The starting design was a 125-residue nanobody that sat with its CDRs and adjoining framework against a helix and nearby loops of a helix-turn-helix domain-containing protein from Aeromonas. All structures and effects on binding described here were computed predictions, not measurements.

Target sequence: MKEETTMSDEEIYFPNEVIWLQFEQGLSLLAAWRGNRGLSQAELADRLGISLGELVVMEQPDYQLTRQQLALLAEALNIQHEHLTD

Starting nanobody: QVQLQESGGGLVQPGGSLRLSCAASGFTLNDRPSSWVRQAPGEGREWVSYIRGRRSYKYYADSVKGRFTIARDNVKNTLYLLMDSLKSDDTAVYYCARLQPTPTGGGSRRNSTVWGQGTQVTVSS

A model of the two together, with the target as the first chain:
């Protein structure tokens, strides 16, 4: 189920695990959300219809997700666009 | 080298206010996410607030929402946590943390994190 937010675009919900995966484990925001959802890289790549290698690149800390990638990821992870944007 | 220095902690009565500061040196705060985390004795870490990079999207844990405000002053290169309506449950050591970029072209798949030393907040009736 997608979470619906009624908050302004300045404040959005993050599970505590997504935050600590970034800060304590050094994961990119995408990798942290995937971990929170309990998906392996292979499982998420399957959901997206892309290769594992492509997902590994997308999960690099400085990778810039395209608008199309953001939309597909939001659907696959059951989150909002804003949960992955900076 | 890169450093974070917290200040502003102290003893305060319930209902009181404090402003924590976290001064950054060796890097700019505005391009990567930063967070305030607290840890009370015998407890796990609680990520109380988080501010994203350039857009400044903000998050607050339910336990502090409506009472705490995270802010970033890019001129002073300082992160703040404005704490109002303090309760005894807010007693903890408060740390600031900031994601450090990975080296370009390296094999690393991860950020590192710069941590402050912590500042004690005690709310006592």
């Amino acid at each position: 189920m997608k979470e619906e937010t009624t908050m302004s675009d300045e404040e959005i919900y993050f599970p505590n695990e997504v935050i600590w995966l970034q800060f304590e484990q050094g994961l990119s925001l995408l990798a942290a959300w995937r971990g929170n959802r309990g998906l392996s890289q292979a499982e998420l790549a399957d959901r997206l219809g892309i290769s594992l290698g492509e997902l590994v690149v997308m999960e690099q800390p400085d990778y810039q997700l395209t608008r199309q990638q953001l939309a597909l990821l939001a659907e696959a992870l059951n989150i909002q666009h804003e949960h992955l944007t900076d | 080298q890169v450093q974070l220095q917290e200040s502003g902690g102290g003893l305060v009565q319930p209902g009181g206010s404090l402003r924590l500061s976290c001064a950054a040196s060796g890097f700019t705060l505005n391009d990567r996410p930063s967070s305030w985390v607290r840890q009370a004795p015998g407890e796990g870490r609680e990520w109380v607030s988080y501010i994203r990079g350039r857009r400044s999207y903000k998050y607050y844990a339910d336990s502090v929402k409506g009472r705490f405000t995270i802010a970033r002053d890019n001129v002073k290169n300082t992160l703040y946590l404005l704490m109002d309506s303090l309760k005894s449950d807010d007693t903890a050591v408060y740390y600031c943390a900031r994601l450090q970029p990975t080296p370009t072209g390296g094999g690393s798949r991860r950020n590192s994190t710069v941590w402050g030393q912590g500042t004690q907040v005690t709310v006592s009736s």

With each chain numbered sequentially, binder S35, W47, Y50, A97 and L99 surrounded target F23. CDR2 reached target F14 and the acidic C-terminal end, while CDR3 lay against target G26 and P61. Each mutant was made from the best nanobody so far, called the baseline, and compared with it.

The first mutant combined R55G and T113A. R55 had formed a salt bridge with target D9, and T113 a hydrogen bond to the backbone of target F23. With these mutations made, binding was predicted to be comparable, and the baseline stayed. G55 made no lasting contact and A113 only grazed the target, suggesting that both bonds were dispensable.

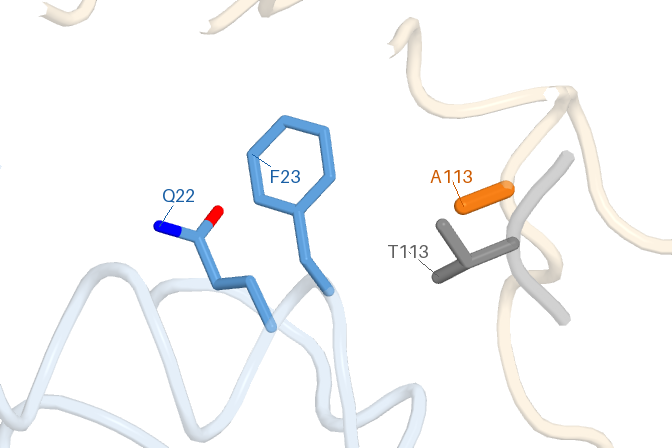
T113A beside target Q22 and F23, with the old side chain gray, the new one orange and target residues blue. In every panel, a dashed line is a polar contact in that particular model; the discussion ignores those that don't recur across predictions.

P33S and L99D changed a proline that brushed target F23 and a leucine resting against target Q22 and F23. The mutant was classed as affinity-lowering in the prediction. The binder shifted, S33 lost contact and D99 scarcely reached target F23. A carboxylate was probably a poor substitute for leucine beside an aromatic ring.

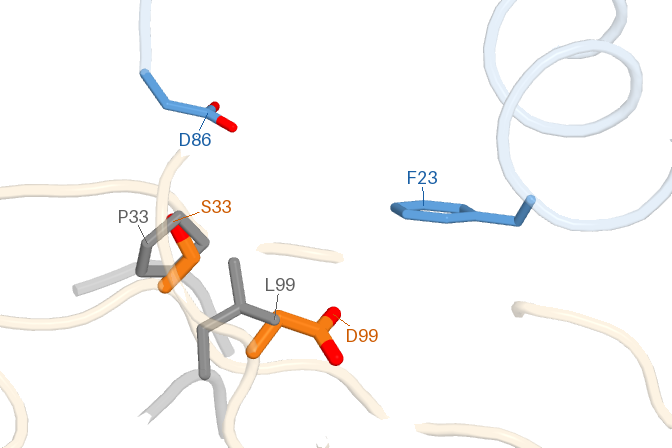
L99D and P33S near target F23 and D86, with the old binder laid onto the new pose.

Y57N, L99I and N111V came next. Y57 had touched target D9, E10 and E82, L99 target Q22 and F23, and N111 target G26 and P61. What the mutations did, basically, was reduce predicted binding. No reliable placement emerged, so contacts could not explain the loss.

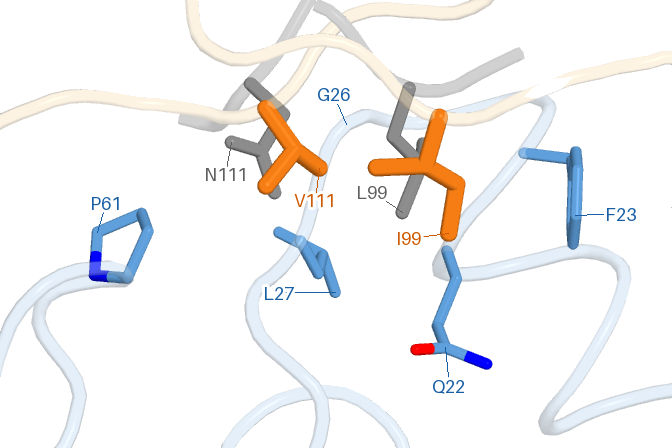
N111V and L99I with target Q22, F23, G26 and P61.

K58L, Y59I and R109H altered a lysine whose backbone paired with target E10 and I12, a tyrosine against target Y13, F14 and I19, and an arginine skimming target Q60 and P61. Once they were made, binding was expected to be poorer. The binder's position became uncertain, perhaps because isoleucine could not cover the hydrophobic patch as the ring had.

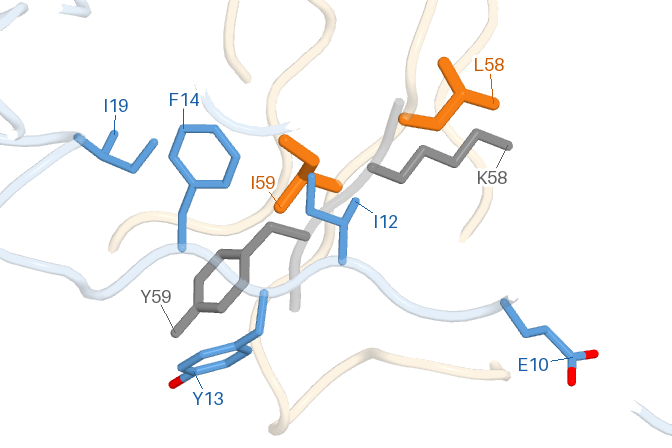
Y59I and K58L with target E10, I12, Y13, F14 and I19.

P33A and R109T replaced residues in light contact with the target, P33 at F23 and R109 at Q60 and P61. The mutant was predicted to be affinity-enhancing and became the baseline. A33 remained peripheral, whereas T109 hydrogen-bonded to target Q60, P101 settled against target P61 and D62, and N111 bonded to the backbone of target L27. The short, polar threonine may have seated CDR3 more closely, although it was not tested alone.

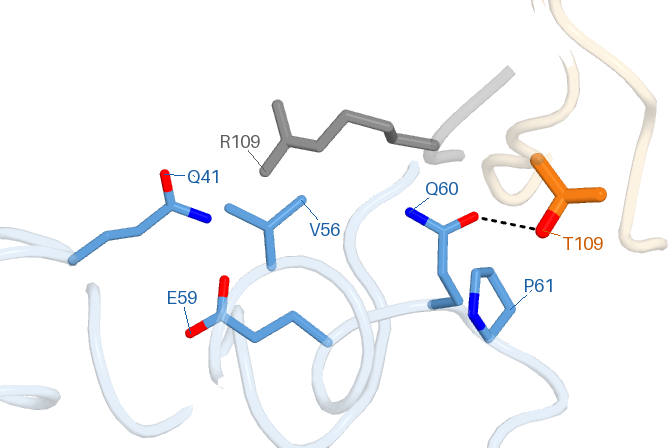
R109T near target E59, Q60 and P61.

A97S and R110Y changed an alanine against target F23 and an arginine bonded to the backbone of target Q25. Their effect was to reduce modelled binding sharply, leaving no dependable pose. A hydroxyl in the hydrophobic core, the loss of arginine's hydrogen bond, or both could have been responsible.

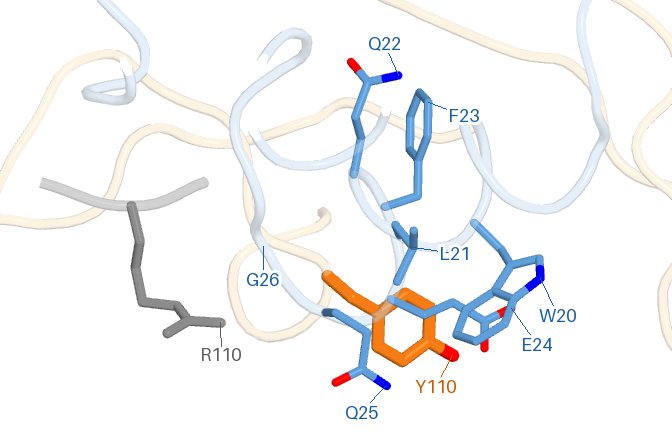
R110Y near target W20 through G26, laid onto the earlier design's pose.

A33V and Y59V were made where A33 grazed target F23 and Y59 lay against target F14. With both valines present, predicted binding was poorer. V33 met target F23 more fully and V59 still reached target F14, but CDR3 lost contacts with target Q60 and D62. Local packing apparently did not compensate for disturbance elsewhere.

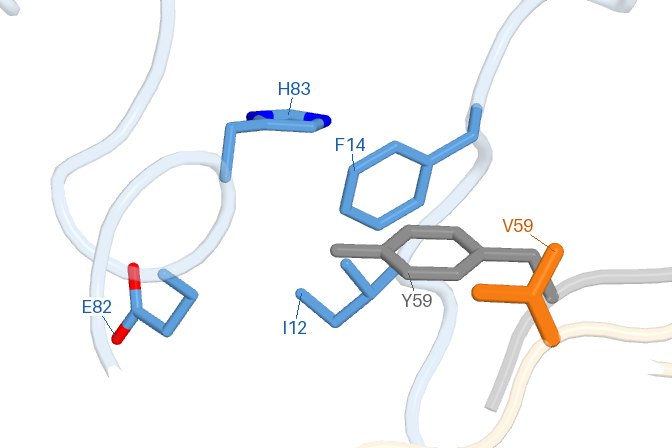
Y59V with target I12, F14, E82 and H83.

Y50N, R52E and G53R all fell in CDR2. Y50 had covered target F14, I19 and F23 and bonded to target Q22, R52 had bonded to the target's C-terminal backbone, and G53 had brushed target D86. The prediction marked this mutant as affinity-lowering. R53 gained a salt bridge to target D86, but N50 retained only target I19 and E52 lost the backbone bonds, losses that probably outweighed the new charge pair.

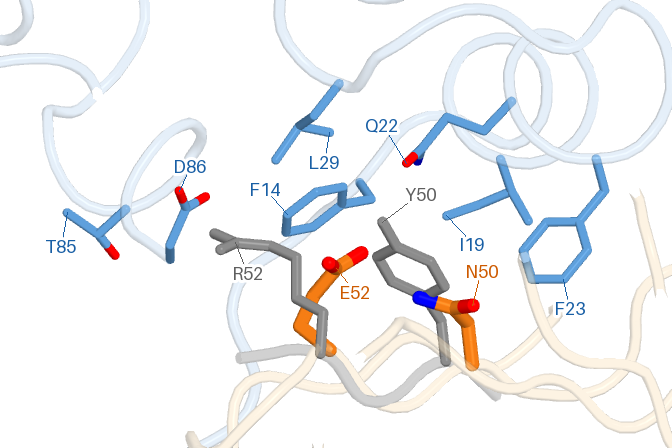
R52E and Y50N with target F14, I19, Q22, F23 and T85.

R32G and R52N replaced two arginines, the first paired with target D62 and the second bonded to the backbone of target E82, H83 and T85. What they did was leave predicted binding about as it was, and neither was kept. G32 lost contact, but N52 still bonded to target T85 and touched target D86, suggesting that a small amide could stand in for arginine.

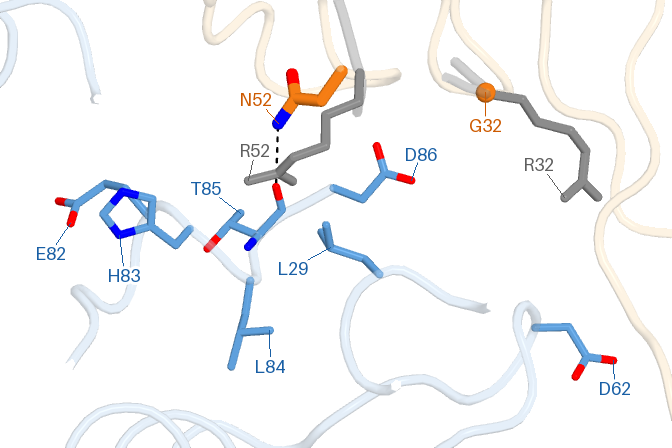
R52N and R32G with target D62, E82, T85 and D86.

Y57R, R110S and N111S changed a tyrosine against target E82 and D86 and two residues bonded to the target backbone from Q25 to L27. With these substitutions, binding was expected to be weaker. R57 added a bond to target D86, but the serines barely reached the target, which probably loosened CDR3.

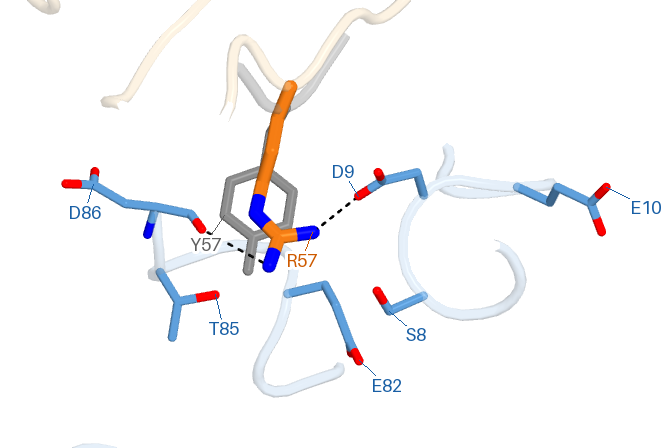
Y57R among target D9, E10, E82 and D86.

S56D and P101V altered a serine with no stable contact and a proline against target P61 and D62. This mutant was computed to be affinity-enhancing, and both mutations were carried forward. D56 stayed clear of the target and V101 kept the proline's partners, while T109 gained a bond to target D62 and R32 lost its salt bridge there. CDR3 may have settled more favorably, though neither mutation was isolated.

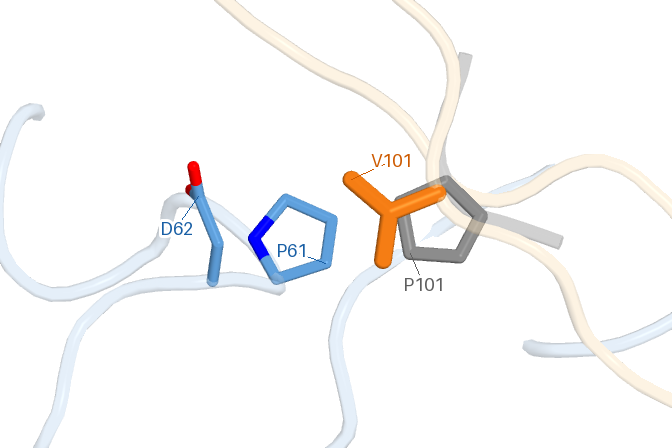
P101V beside target P61 and D62.

S34T, T104L and S108G involved little direct contact: S34 brushed target F23, S108 brushed target Q60, and T104 had no regular partner. Their net effect was to reduce predicted binding. The replacements were equally peripheral and T109 packed less against target D62, but the contacts offered no clear explanation.

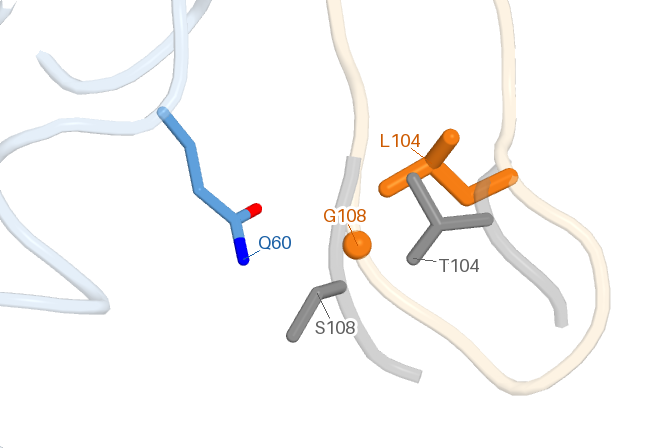
S108G and T104L with target Q60.

D31G was then combined with R52N and T113A. D31 had no stable partner, R52 engaged target F14, E82, T85 and D86, and T113 bonded to target F23. With all three made, predicted binding was better, giving a new baseline. G31 grazed target D86, N52 bonded to target T85, A113 lost its hydrogen bond, and W47 gained one to target N16. Since R52N and T113A had appeared in neutral mutants, removing an aspartate near the acidic terminus was a plausible but unproven cause.

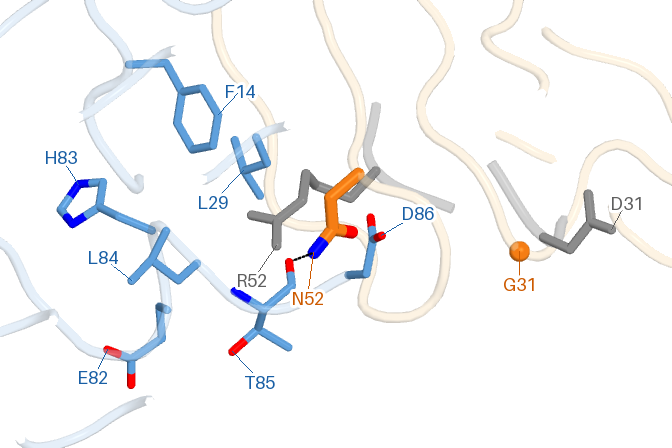
R52N and D31G with target F14, E82, T85 and D86.

S34Y and T109V replaced the serine near target F23 and the threonine bonded to target D62. The mutant was predicted to be strongly affinity-lowering and could not be placed with confidence. Valine lacked threonine's hydrogen-bonding hydroxyl, and tyrosine may have been too bulky for its site.

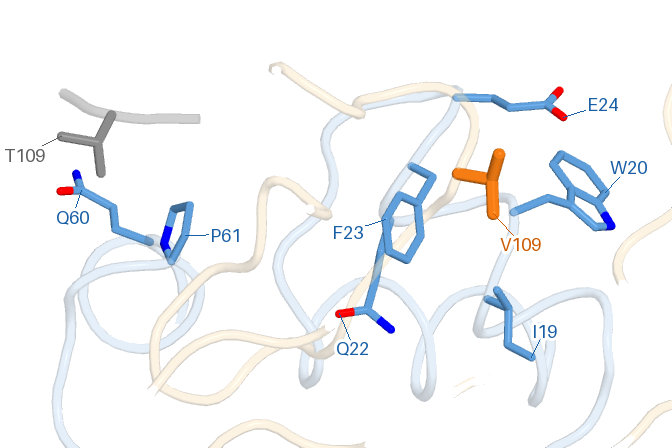
T109V with target F23, Q60 and P61, laid onto the earlier design's pose.

S34M and Y59V changed the same serine and the tyrosine covering target F14 and I19. What this pair did was cut modelled binding severely, with no trustworthy pose remaining. Crowding at binder position 34 may have compounded the loss of the aromatic ring.

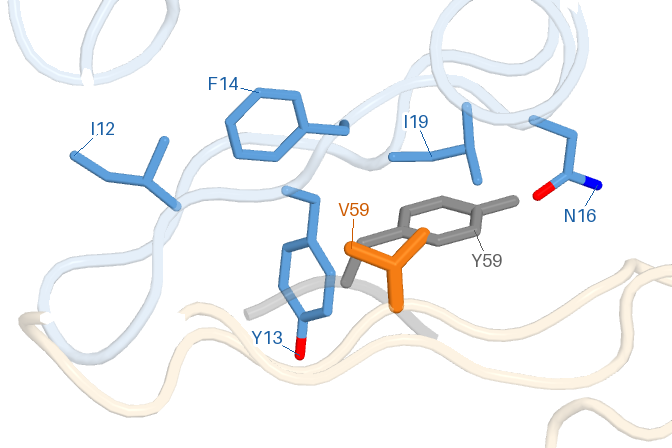
Y59V with target Y13, F14, N16 and I19.

N52D, G53E and N111P altered two residues beside target D86 and the asparagine bonded to target G26 and L27. With these in place, binding was expected to be far poorer. The pose was unresolved, but the new acids would probably repel the acidic terminus, and proline had neither a backbone NH nor a side-chain amide to offer.

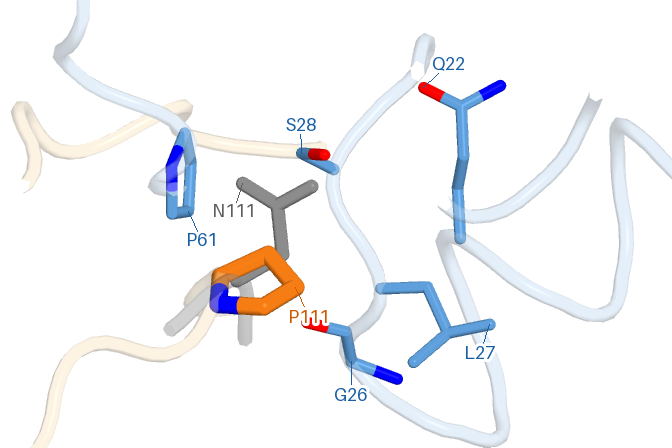
N111P near target G26, L27 and P61, laid onto the earlier design's pose.

Y50G, Y59W and S108P replaced both tyrosines over target F14 and I19, along with the serine near target Q60. The prediction classed the mutant as severely affinity-lowering and gave no reliable placement. Glycine presumably left a hole in the core, though the larger tryptophan or rigid proline could also have interfered.

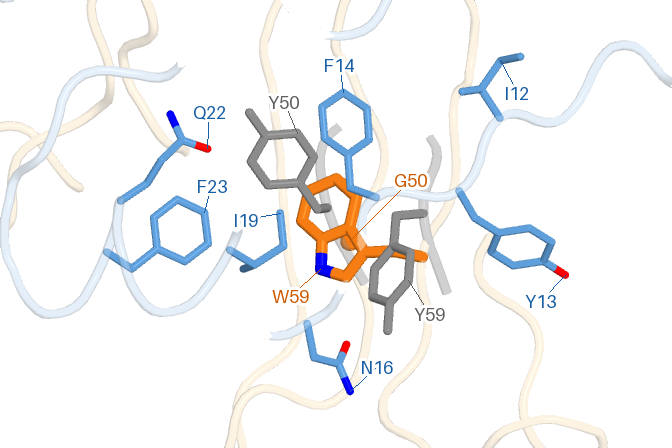
Y59W and Y50G with target F14, I19, Q22 and F23.

N52S, Q100G and S108G changed the asparagine bonded to target T85, a glutamine without lasting contact, and the serine skimming target Q60. Basically, they reduced predicted binding. S52 lost the hydrogen bond, probably being too short, and the glycines gained no contacts while perhaps making CDR3 too flexible.

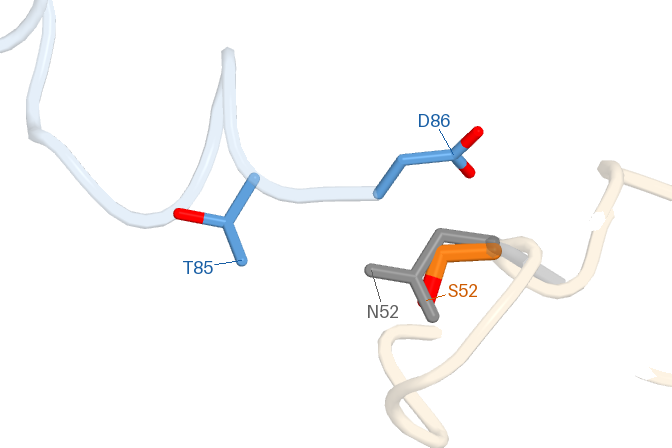
N52S beside target T85 and D86.

G53A and Y57I altered a glycine grazing target D86 and a tyrosine against target I12, E82 and T85. With both made, binding was predicted to be comparable, so the baseline stood. A53 gained a backbone bond to target D86 while I57 retained only target E82, and the gains and losses may have cancelled.

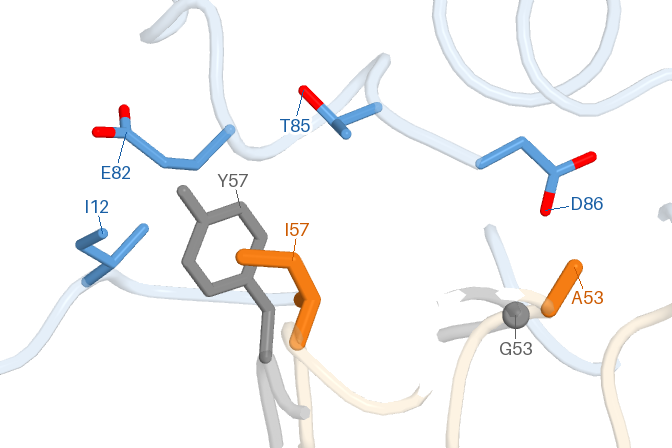
Y57I and G53A with target I12, E82, T85 and D86.

The best design therefore carried D31G, P33A, R52N, S56D, P101V, R109T and T113A. It was predicted to bind far better than the start, with a confidently modelled interface.

Final nanobody: QVQLQESGGGLVQPGGSLRLSCAASGFTLNGRASSWVRQAPGEGREWVSYINGRRDYKYYADSVKGRFTIARDNVKNTLYLLMDSLKSDDTAVYYCARLQVTPTGGGSTRNSAVWGQGTQVTVSS

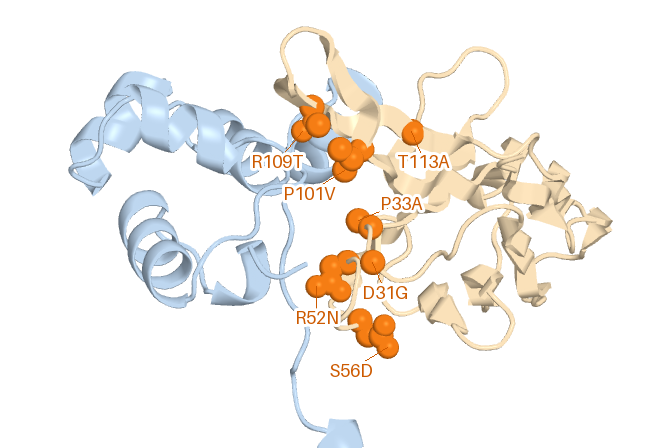
The final complex, with the target pale blue, the binder pale orange and the changed side chains as orange spheres.

The predictions favored a hydrophobic cradle for target F14, I19 and F23, built from binder W47, Y50 and Y59, with small A97 and aliphatic L99 alongside. Around it they favored compact polar binder residues: T109 near target Q60 to D62, N111 on the backbone of target G26 and L27, and N52 on that of target T85, where arginine also served. Binder V101 supplied a nonpolar contact with target P61 and D62, and the salt bridges from binder R32 and R55 appeared dispensable.

Because mutations came in groups, individual preferences remained inferences. On that footing, the predictions argued against replacing the binder's core tyrosines or N111, putting polar groups at positions 97 and 99, placing acids at 52 and 53, enlarging S34, or substituting glycine or proline for S108.